# Editing a minibinder against an archaeal chorismate lyase

The target is a putative 4-hydroxybenzoate synthetase (chorismate lyase) from Archaea.

Target sequence: MMIKQVSVEVGSGDFGTSMLSALKKLEDAACIKLSRIEKLLLAEVGTVEQLLSILVDAPVSVDVVRQEEVGKVIEREVNIRKAYSDEILLDAKSIINVDVLPDGVVCDIRAKRLGIGSVIMKHRLETFRRIVEIGCYYSNDESKYDKGEDEDEDKERVLRVYRLYSIFYVGTEAFRIREEFRSSVIRRLASFI

Starting binder: SITRAEWEAMSRAGKVKALAAYFREAGSTDPFEALSGASSEYMEAWFDLSREEREEVRRRARQ

Structure prediction before any mutation:
């Protein structure tokens, strides 16, 4: 099956009901069953850094892969990985409107030391998060293939789940974030859940 | 919309041209505005570009 990418918009109605409906629609459209861990990762509206740390029972680290500032916009790519490990749990791509954020927040983003969730917690920002879209696709994991111990090892198509969401500060959209989860890695590391 | 396979098959110049057309249709060279409400494929495509390619997208979109 050549499912390139399947996505569902998340409604603006009752938050819990809208999210449950979107998850069901995604399962139906992609002909898949989402695990509980995948559902939690797609639906949570707190800080994903903390959720991931709890799920893998270890600290996580944020690595800024690329960050560029043009005008009033910061464009940022990060990996979140289990600390002291090369195991990536999540890739995130963010567009950040620095014009609407406090100077201290912008300073910490420019410093590239903290994830967006950690910056929000540090500054005690009062924010609203809106999940706009959830989706999935099957990937041929080229890292796994490049590590290729054997050519005839089954290149399992790996399900990737992702979300697109906005973070609002003082009524204005300040962040737009696409997060893609390495759900198979997360499930393996959280194997007793 | 752009599938992952179609995007990967495009030349770098073709990718720039495709996103410039999208920004022009959106009426803005500001990625925060142009990608507002966009599907995640366009955001993913934007981040696939280099800094210089993103500047070229903005330049073409203003034309």
């Amino acid at each position: 099956m050549m499912i390139k990418q399947v996505s569902v918009e998340v409604g603006s109605g009752d938050f819990g009901t809208s999210m449950l409906s979107a998850l069901k629609k995604l399962e139906d459209a992609a002909c898949i069953k989402l695990s509980r861990i995948e559902k939690l990762l797609l639906a949570e509206v707190g800080t994903v850094e903390q959720l991931l740390s709890i799920l893998v029972d270890a600290p996580v680290s944020v690595d800024v892969v690329r960050q560029e500032e043009v005008g009033k916009v910061i464009e940022r790519e990060v990996n979140i990985r289990k600390a002291y490990s090369d195991e990536i749990l999540l890739d995130a791509k963010s567009i950040i409107n620095v014009d609407v954020l406090p100077d201290g927040v912008v300073c910490d983003i420019r410093a590239k030391r903290l994830g967006i969730g950690s910056v929000i917690m540090k500054h005690r920002l009062e924010t609203f998060r809106r999940i706009v879209e959830i989706g999935c696709y099957y990937s041929n994991d080229e890292s796994k293939y490049d590590k290729g111990e054997d050519e005839d090892e089954d290149k399992e198509r790996v399900l990737r789940v992702y979300r697109l969401y906005s973070i609002f500060y003082v009524g204005t959209e300040a962040f737009r974030i696409r997060e893609e989860f390495r759900s198979s890695v997360i499930r393996r590391l959280a194997s007793f859940i | 919309s752009i599938t992952r396979a179609e995007w990967e098959a495009m030349s770098r110049a073709g990718k720039v041209k495709a996103l410039a057309a999208y920004f022009r249709e959106a009426g803005s060279t500001d990625p925060f505005e142009a990608l507002s409400g966009a599907s995640s494929e366009y955001m993913e495509a934007w981040f696939d570009l280099s800094r210089e390619e993103r500047e070229e997208v903005r330049r073409r979109a203003r034309q």

All structures here are computed models, and every effect on binding is estimated from them rather than measured.

## 1. F47->Y

Predicted binding is greatly reduced by F47->Y. In the starting design, binder F47 on helix 4 lies against the target's E75, R76, E77, K93, S94 and I95, and its backbone hydrogen-bonds to R66. The tyrosine variant cannot be placed reliably on the target, so its contacts are unknown. The closely packed ring may have no room for a hydroxyl. The starting design remains the incumbent.

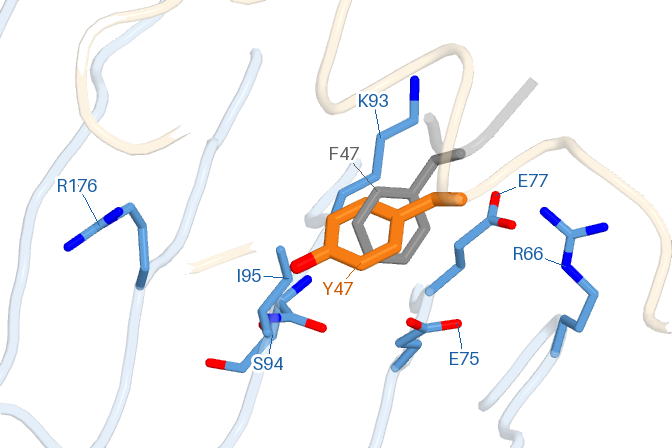
F47->Y laid onto the earlier design's pose near R66, E75, K93 and I95, with the old side chain gray, the new one orange and target residues blue. In every panel, a dashed line is a polar contact in that particular model; only those that persist from model to model count as bonds in the text.

## 2. D30->N

With D30->N, the variant comes out far ahead in the prediction and becomes the incumbent. This loop residue only grazes target V73, whether it is aspartate or asparagine. Elsewhere, binder R4 gains a hydrogen bond to target Q5. Removing a negative charge might suit a surface that carries several glutamates, but the contacts do not explain so large a gain.

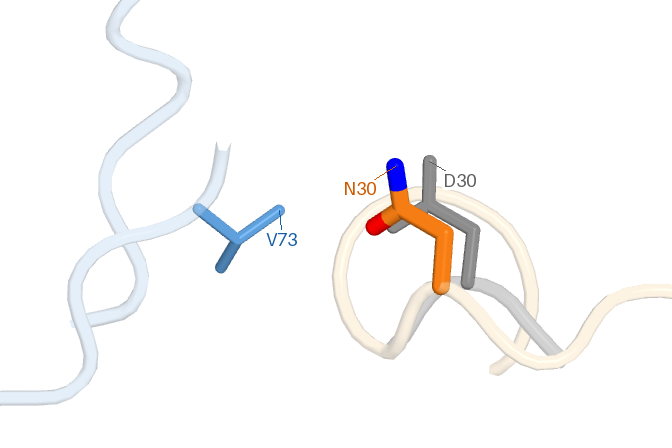
D30->N beside target V73.

## 3. F32->Q

The edit F32->Q is expected to hurt. Binder F32 on helix 3 covers target I95, N97, E173, A174, F175 and R176. Glutamine keeps I95, N97 and a backbone hydrogen bond to R176, and adds a hydrogen bond to E173, but the rest of the packing goes. The new polar bond apparently cannot replace a broad nonpolar ring, and F32 stays.

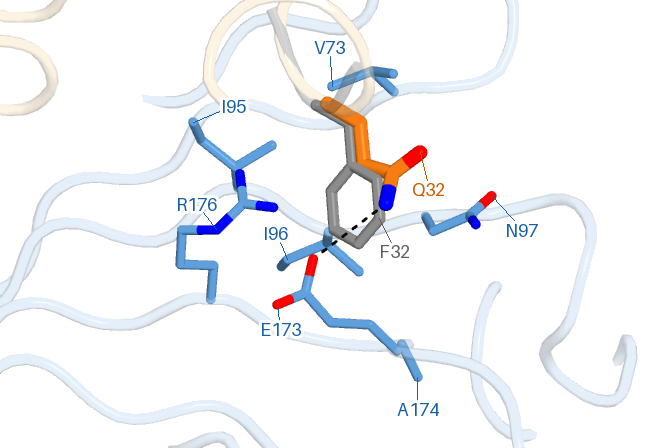
F32->Q near target I95, N97, E173, A174 and R176.

## 4. R51->P

Substituting R51->P on helix 5 reduces predicted binding. Both side chains rest against target E68, but in the variant binder R54 loses its salt bridge to that glutamate. Proline removes a positive charge near an acidic residue and also constrains the backbone, and either effect could be responsible. The incumbent keeps R51.

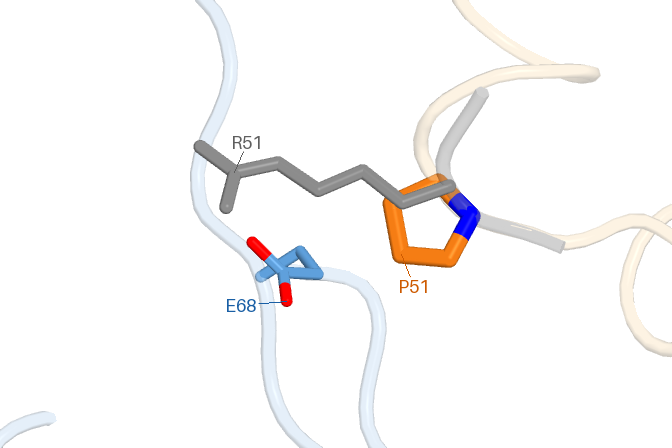
R51->P beside target E68.

## 5. F32->Y

The F32->Y variant falls far behind in the prediction. Of the patch that phenylalanine covers, tyrosine retains only target I95. The backbone hydrogen bond to R176 disappears, as does the salt bridge from binder E44 to target K93. Since glutamine also does worse, the site seems to favor a ring with no polar tip, and aromatic character alone is not enough. F32 is retained.

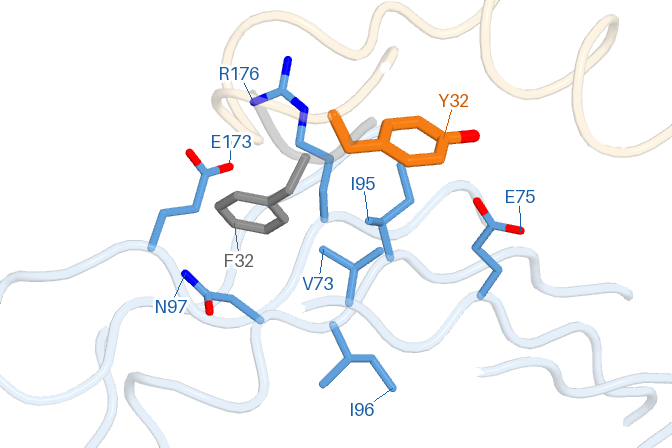
F32->Y near target V73, I95, N97, E173 and R176.

## 6. R54->L

Predicted binding drops sharply with R54->L. Binder R54 on helix 5 forms salt bridges with target E68 and E75, despite lying near the positively charged R66. Leucine makes no lasting contact, and the binder shifts. Its P31 settles against target V73 and I95, and F32 reaches V73 but loses R176. The R4 hydrogen bond to target Q5 also goes. The arginine probably helps fix the binder's orientation through its reach and charge, and it stays.

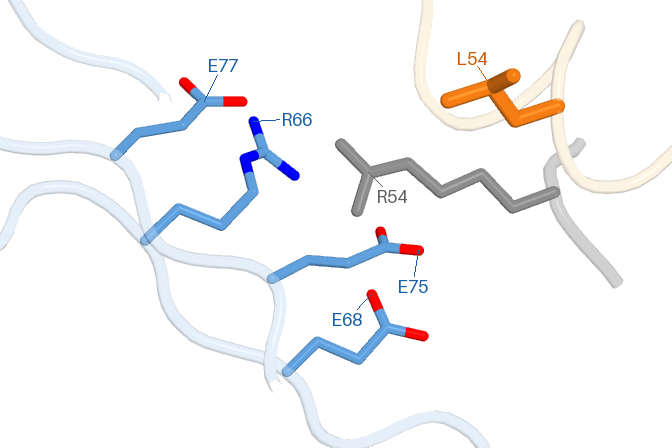
R54->L among target R66, E68, E75 and E77.

## 7. R60->Q

R60->Q leaves predicted binding essentially unchanged. This position shares helix 5 with R54, but neither arginine nor glutamine contacts the target consistently. An arginine's value evidently depends on what it faces. The edit is not carried forward.

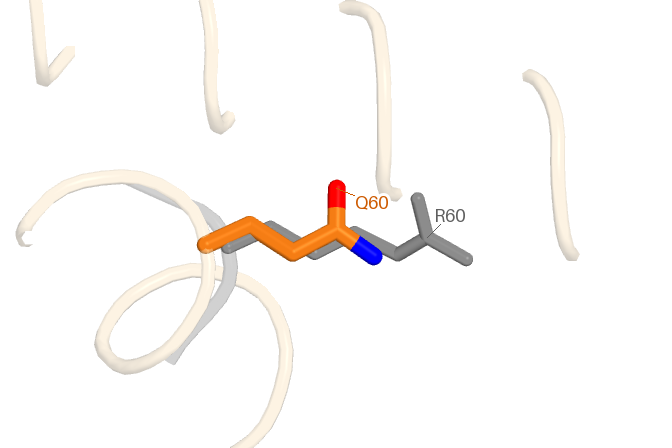
R60->Q, with no target residue close enough to draw.

## 8. M43->Y

The M43->Y variant comes out behind in the prediction. Binder M43 on helix 4 lies across target K93, S94, I95, R176, I177 and R178. Tyrosine packs in much the same area and hydrogen-bonds to the backbone of K93, I95 and R176. Its neighbors rearrange, however. Binder S40 gains contacts with Y162 and R178 while losing L164 and a hydrogen bond to E133, and F32 stops packing against R176.

The rigid ring may cost more in surrounding fit than its bonds return, especially since burying polar groups means stripping away their water. M43 stays.

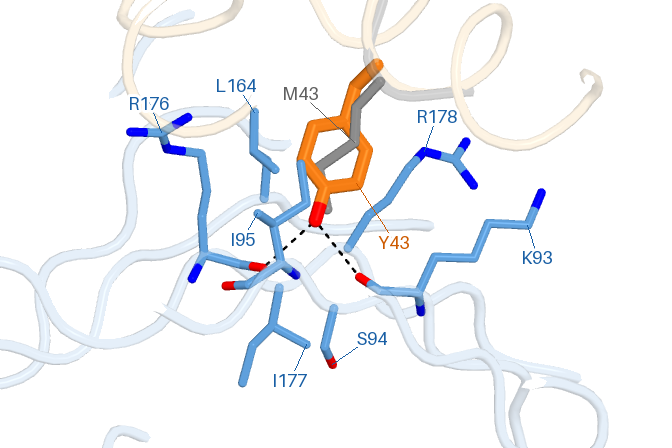
M43->Y near target K93, I95, L164, R176 and R178.

## 9. E44->D

Predicted binding is improved by E44->D, and this variant takes over as the incumbent. Both acids, on binder helix 4, form salt bridges with target K93 and R178. The shorter aspartate no longer packs against K93, but it also avoids glutamate's close approach to target E180. Nearby, binder S40 gains contact with Y162 and M43 loses contact with K93. A plausible reading is that shortening the side chain preserves the attraction while easing a repulsion.

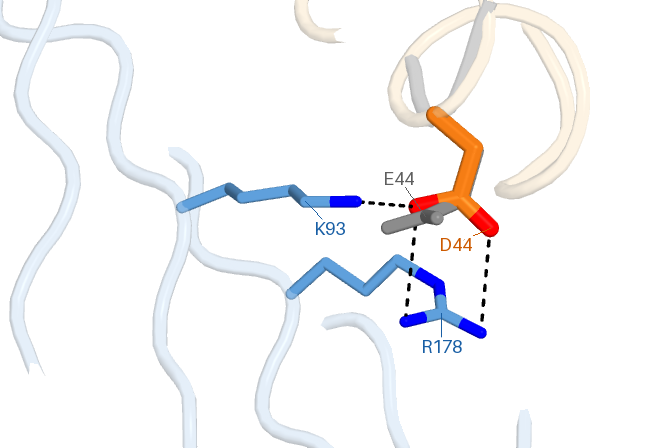
E44->D with target K93 and R178.

## 10. F32->K

F32->K is expected to hurt considerably. In the incumbent, the ring spans target I95 to N97 and E173 to R176. Lysine touches only N97, forms no salt bridge with E173 and loses the backbone hydrogen bond to R176. Binder F47 also loses its packing against target R76 and E77. Glutamine, tyrosine and lysine all add polarity and all cover less of the patch, which suggests a need for close nonpolar fit. F32 remains.

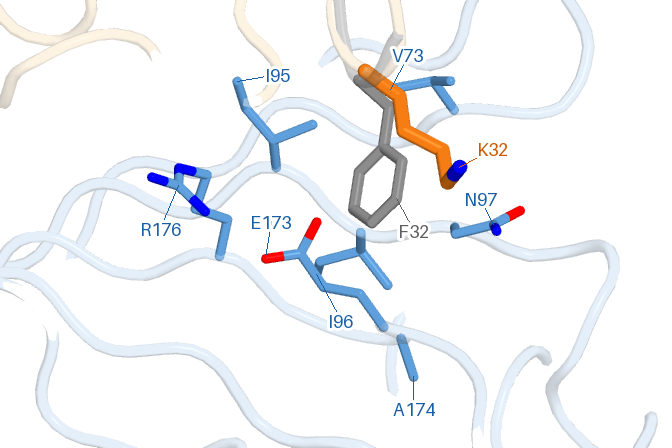
F32->K near target I95, I96, N97, E173 and R176.

## 11. R4->L

On helix 1, R4->L lowers predicted binding. Binder R4 hydrogen-bonds to target Q5 and rests against Y137, although it sits close to the like charge of R178. Leucine gives up these contacts and touches target I3 instead. This variant cannot tell us whether the cost comes from removing arginine or from introducing leucine. The incumbent is unchanged.

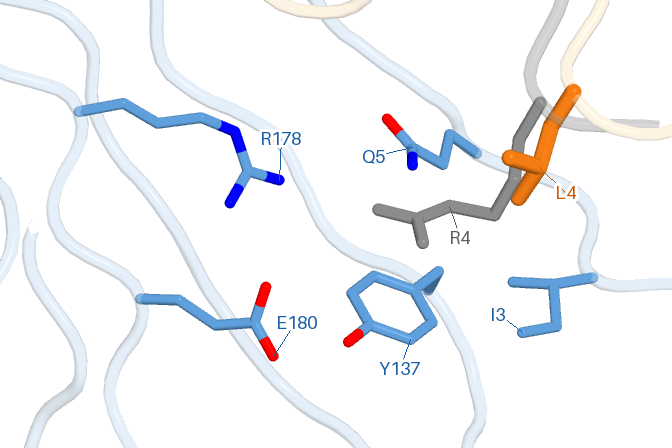
R4->L near target I3, Q5, Y137 and R178.

## 12. E8->L

The variant carrying E8->L comes out about level in the prediction and is not adopted. Neither side chain at this helix 1 position has a persistent target contact. Binder R4 loses both its hydrogen bond to target Q5 and its proximity to R178, while binder E41 stops packing against Q5. Either these changes offset each other or the Q5 contacts contribute little.

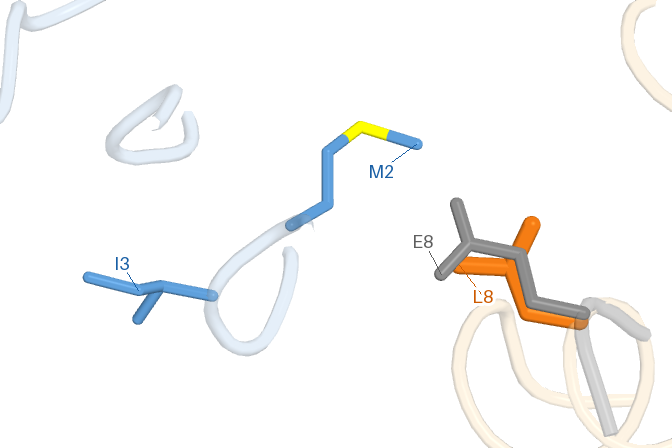
E8->L near target M2 and I3.

## 13. M43->L

Predicted binding holds roughly steady with M43->L. Leucine keeps methionine's contacts with target I95 and R178 but not those with S94, R176 and I177. Binder F32 also loses packing against R176, and E41 against Q5. Taken with the tyrosine result, this suggests that position 43 accepts a medium aliphatic side chain more readily than a bulky polar ring. With no gain, M43 stays.

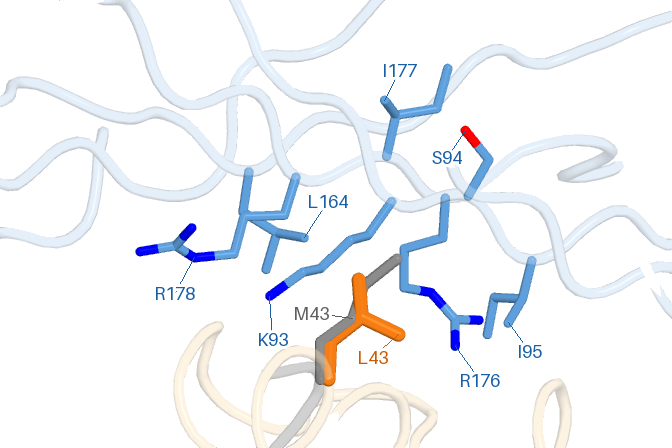
M43->L near target S94, I95, R176, I177 and R178.

## 14. P31->S

P31->S is expected to help, and the variant becomes the incumbent. Proline, on binder helix 3, only brushes target V73, E75, I95 and R176. Serine makes a hydrogen bond to E75. Along the same helix, F32 gains packing against V73 and L35 forms a backbone hydrogen bond to R176. The hydroxyl suits its acidic partner, and removing proline's ring may also let the helix settle closer.

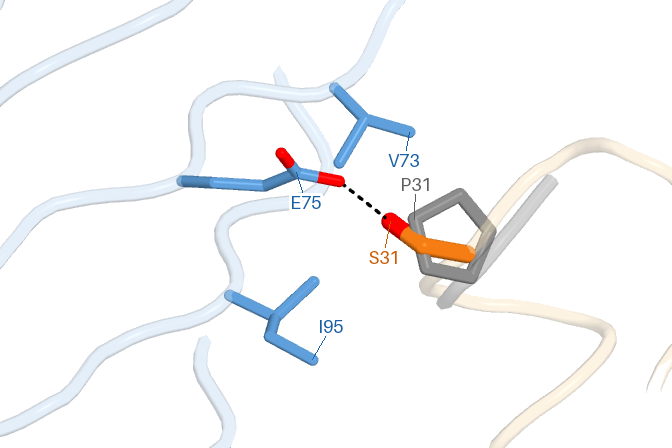
P31->S near target V73, E75 and I95.

## 15. R4->A

R4->A makes no clear difference to predicted binding, so the incumbent stands. Alanine has only a glancing contact with target Q5, giving up arginine's hydrogen bond and packing, but it also removes the like charge near R178. Arginine therefore seems dispensable. The earlier setback may reflect leucine's own fit, though the two edits were made on different incumbents.

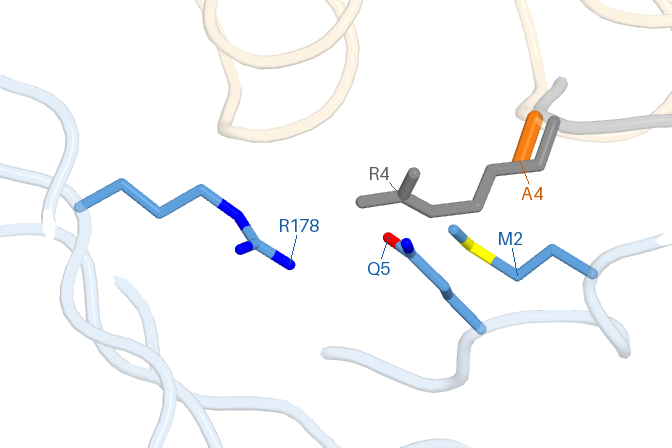
R4->A near target M2, Q5 and R178.

## The resulting design

The best design carries D30->N/P31->S/E44->D. It comes out far ahead of the start in the prediction, with a confidently modelled interface.

Final binder: SITRAEWEAMSRAGKVKALAAYFREAGSTNSFEALSGASSEYMDAWFDLSREEREEVRRRARQ

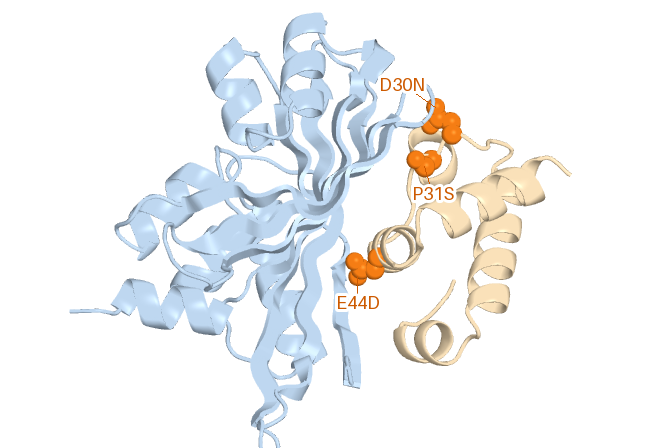
The final complex, with the target pale blue, the binder pale orange and the side chains that differ from the start as orange spheres.

## What this target wants

The predictions favor a binder that covers the target's strands with closely fitted nonpolar groups and places charges precisely around them. Binder F32 covers the patch around target I95, N97 and E173 to R176, while F47 lies between the E75 and I95 strands. Both are best left as phenylalanine. Between them, position 43 takes methionine or leucine against I95 and R178.

Target E75 is a polar hub, hydrogen-bonded by binder S31 and W46 and salt-bridged by R54 and R58. Of these, edits support serine at 31 and arginine at 54, while the other two are untested. Binder position 44 favors a short acid that pairs with target K93 and R178 while staying clear of E180. Asparagine is strongly favored over aspartate at 30, for reasons the contacts leave open.

The changes to avoid are tyrosine at 32, 43 or 47, glutamine or lysine at 32, proline at 51, and leucine at 4 or 54. Alanine at 4, leucine at 8 and glutamine at 60 appear tolerated but bring no predicted gain. New hydrogen bonds seem most useful when the surrounding packing survives.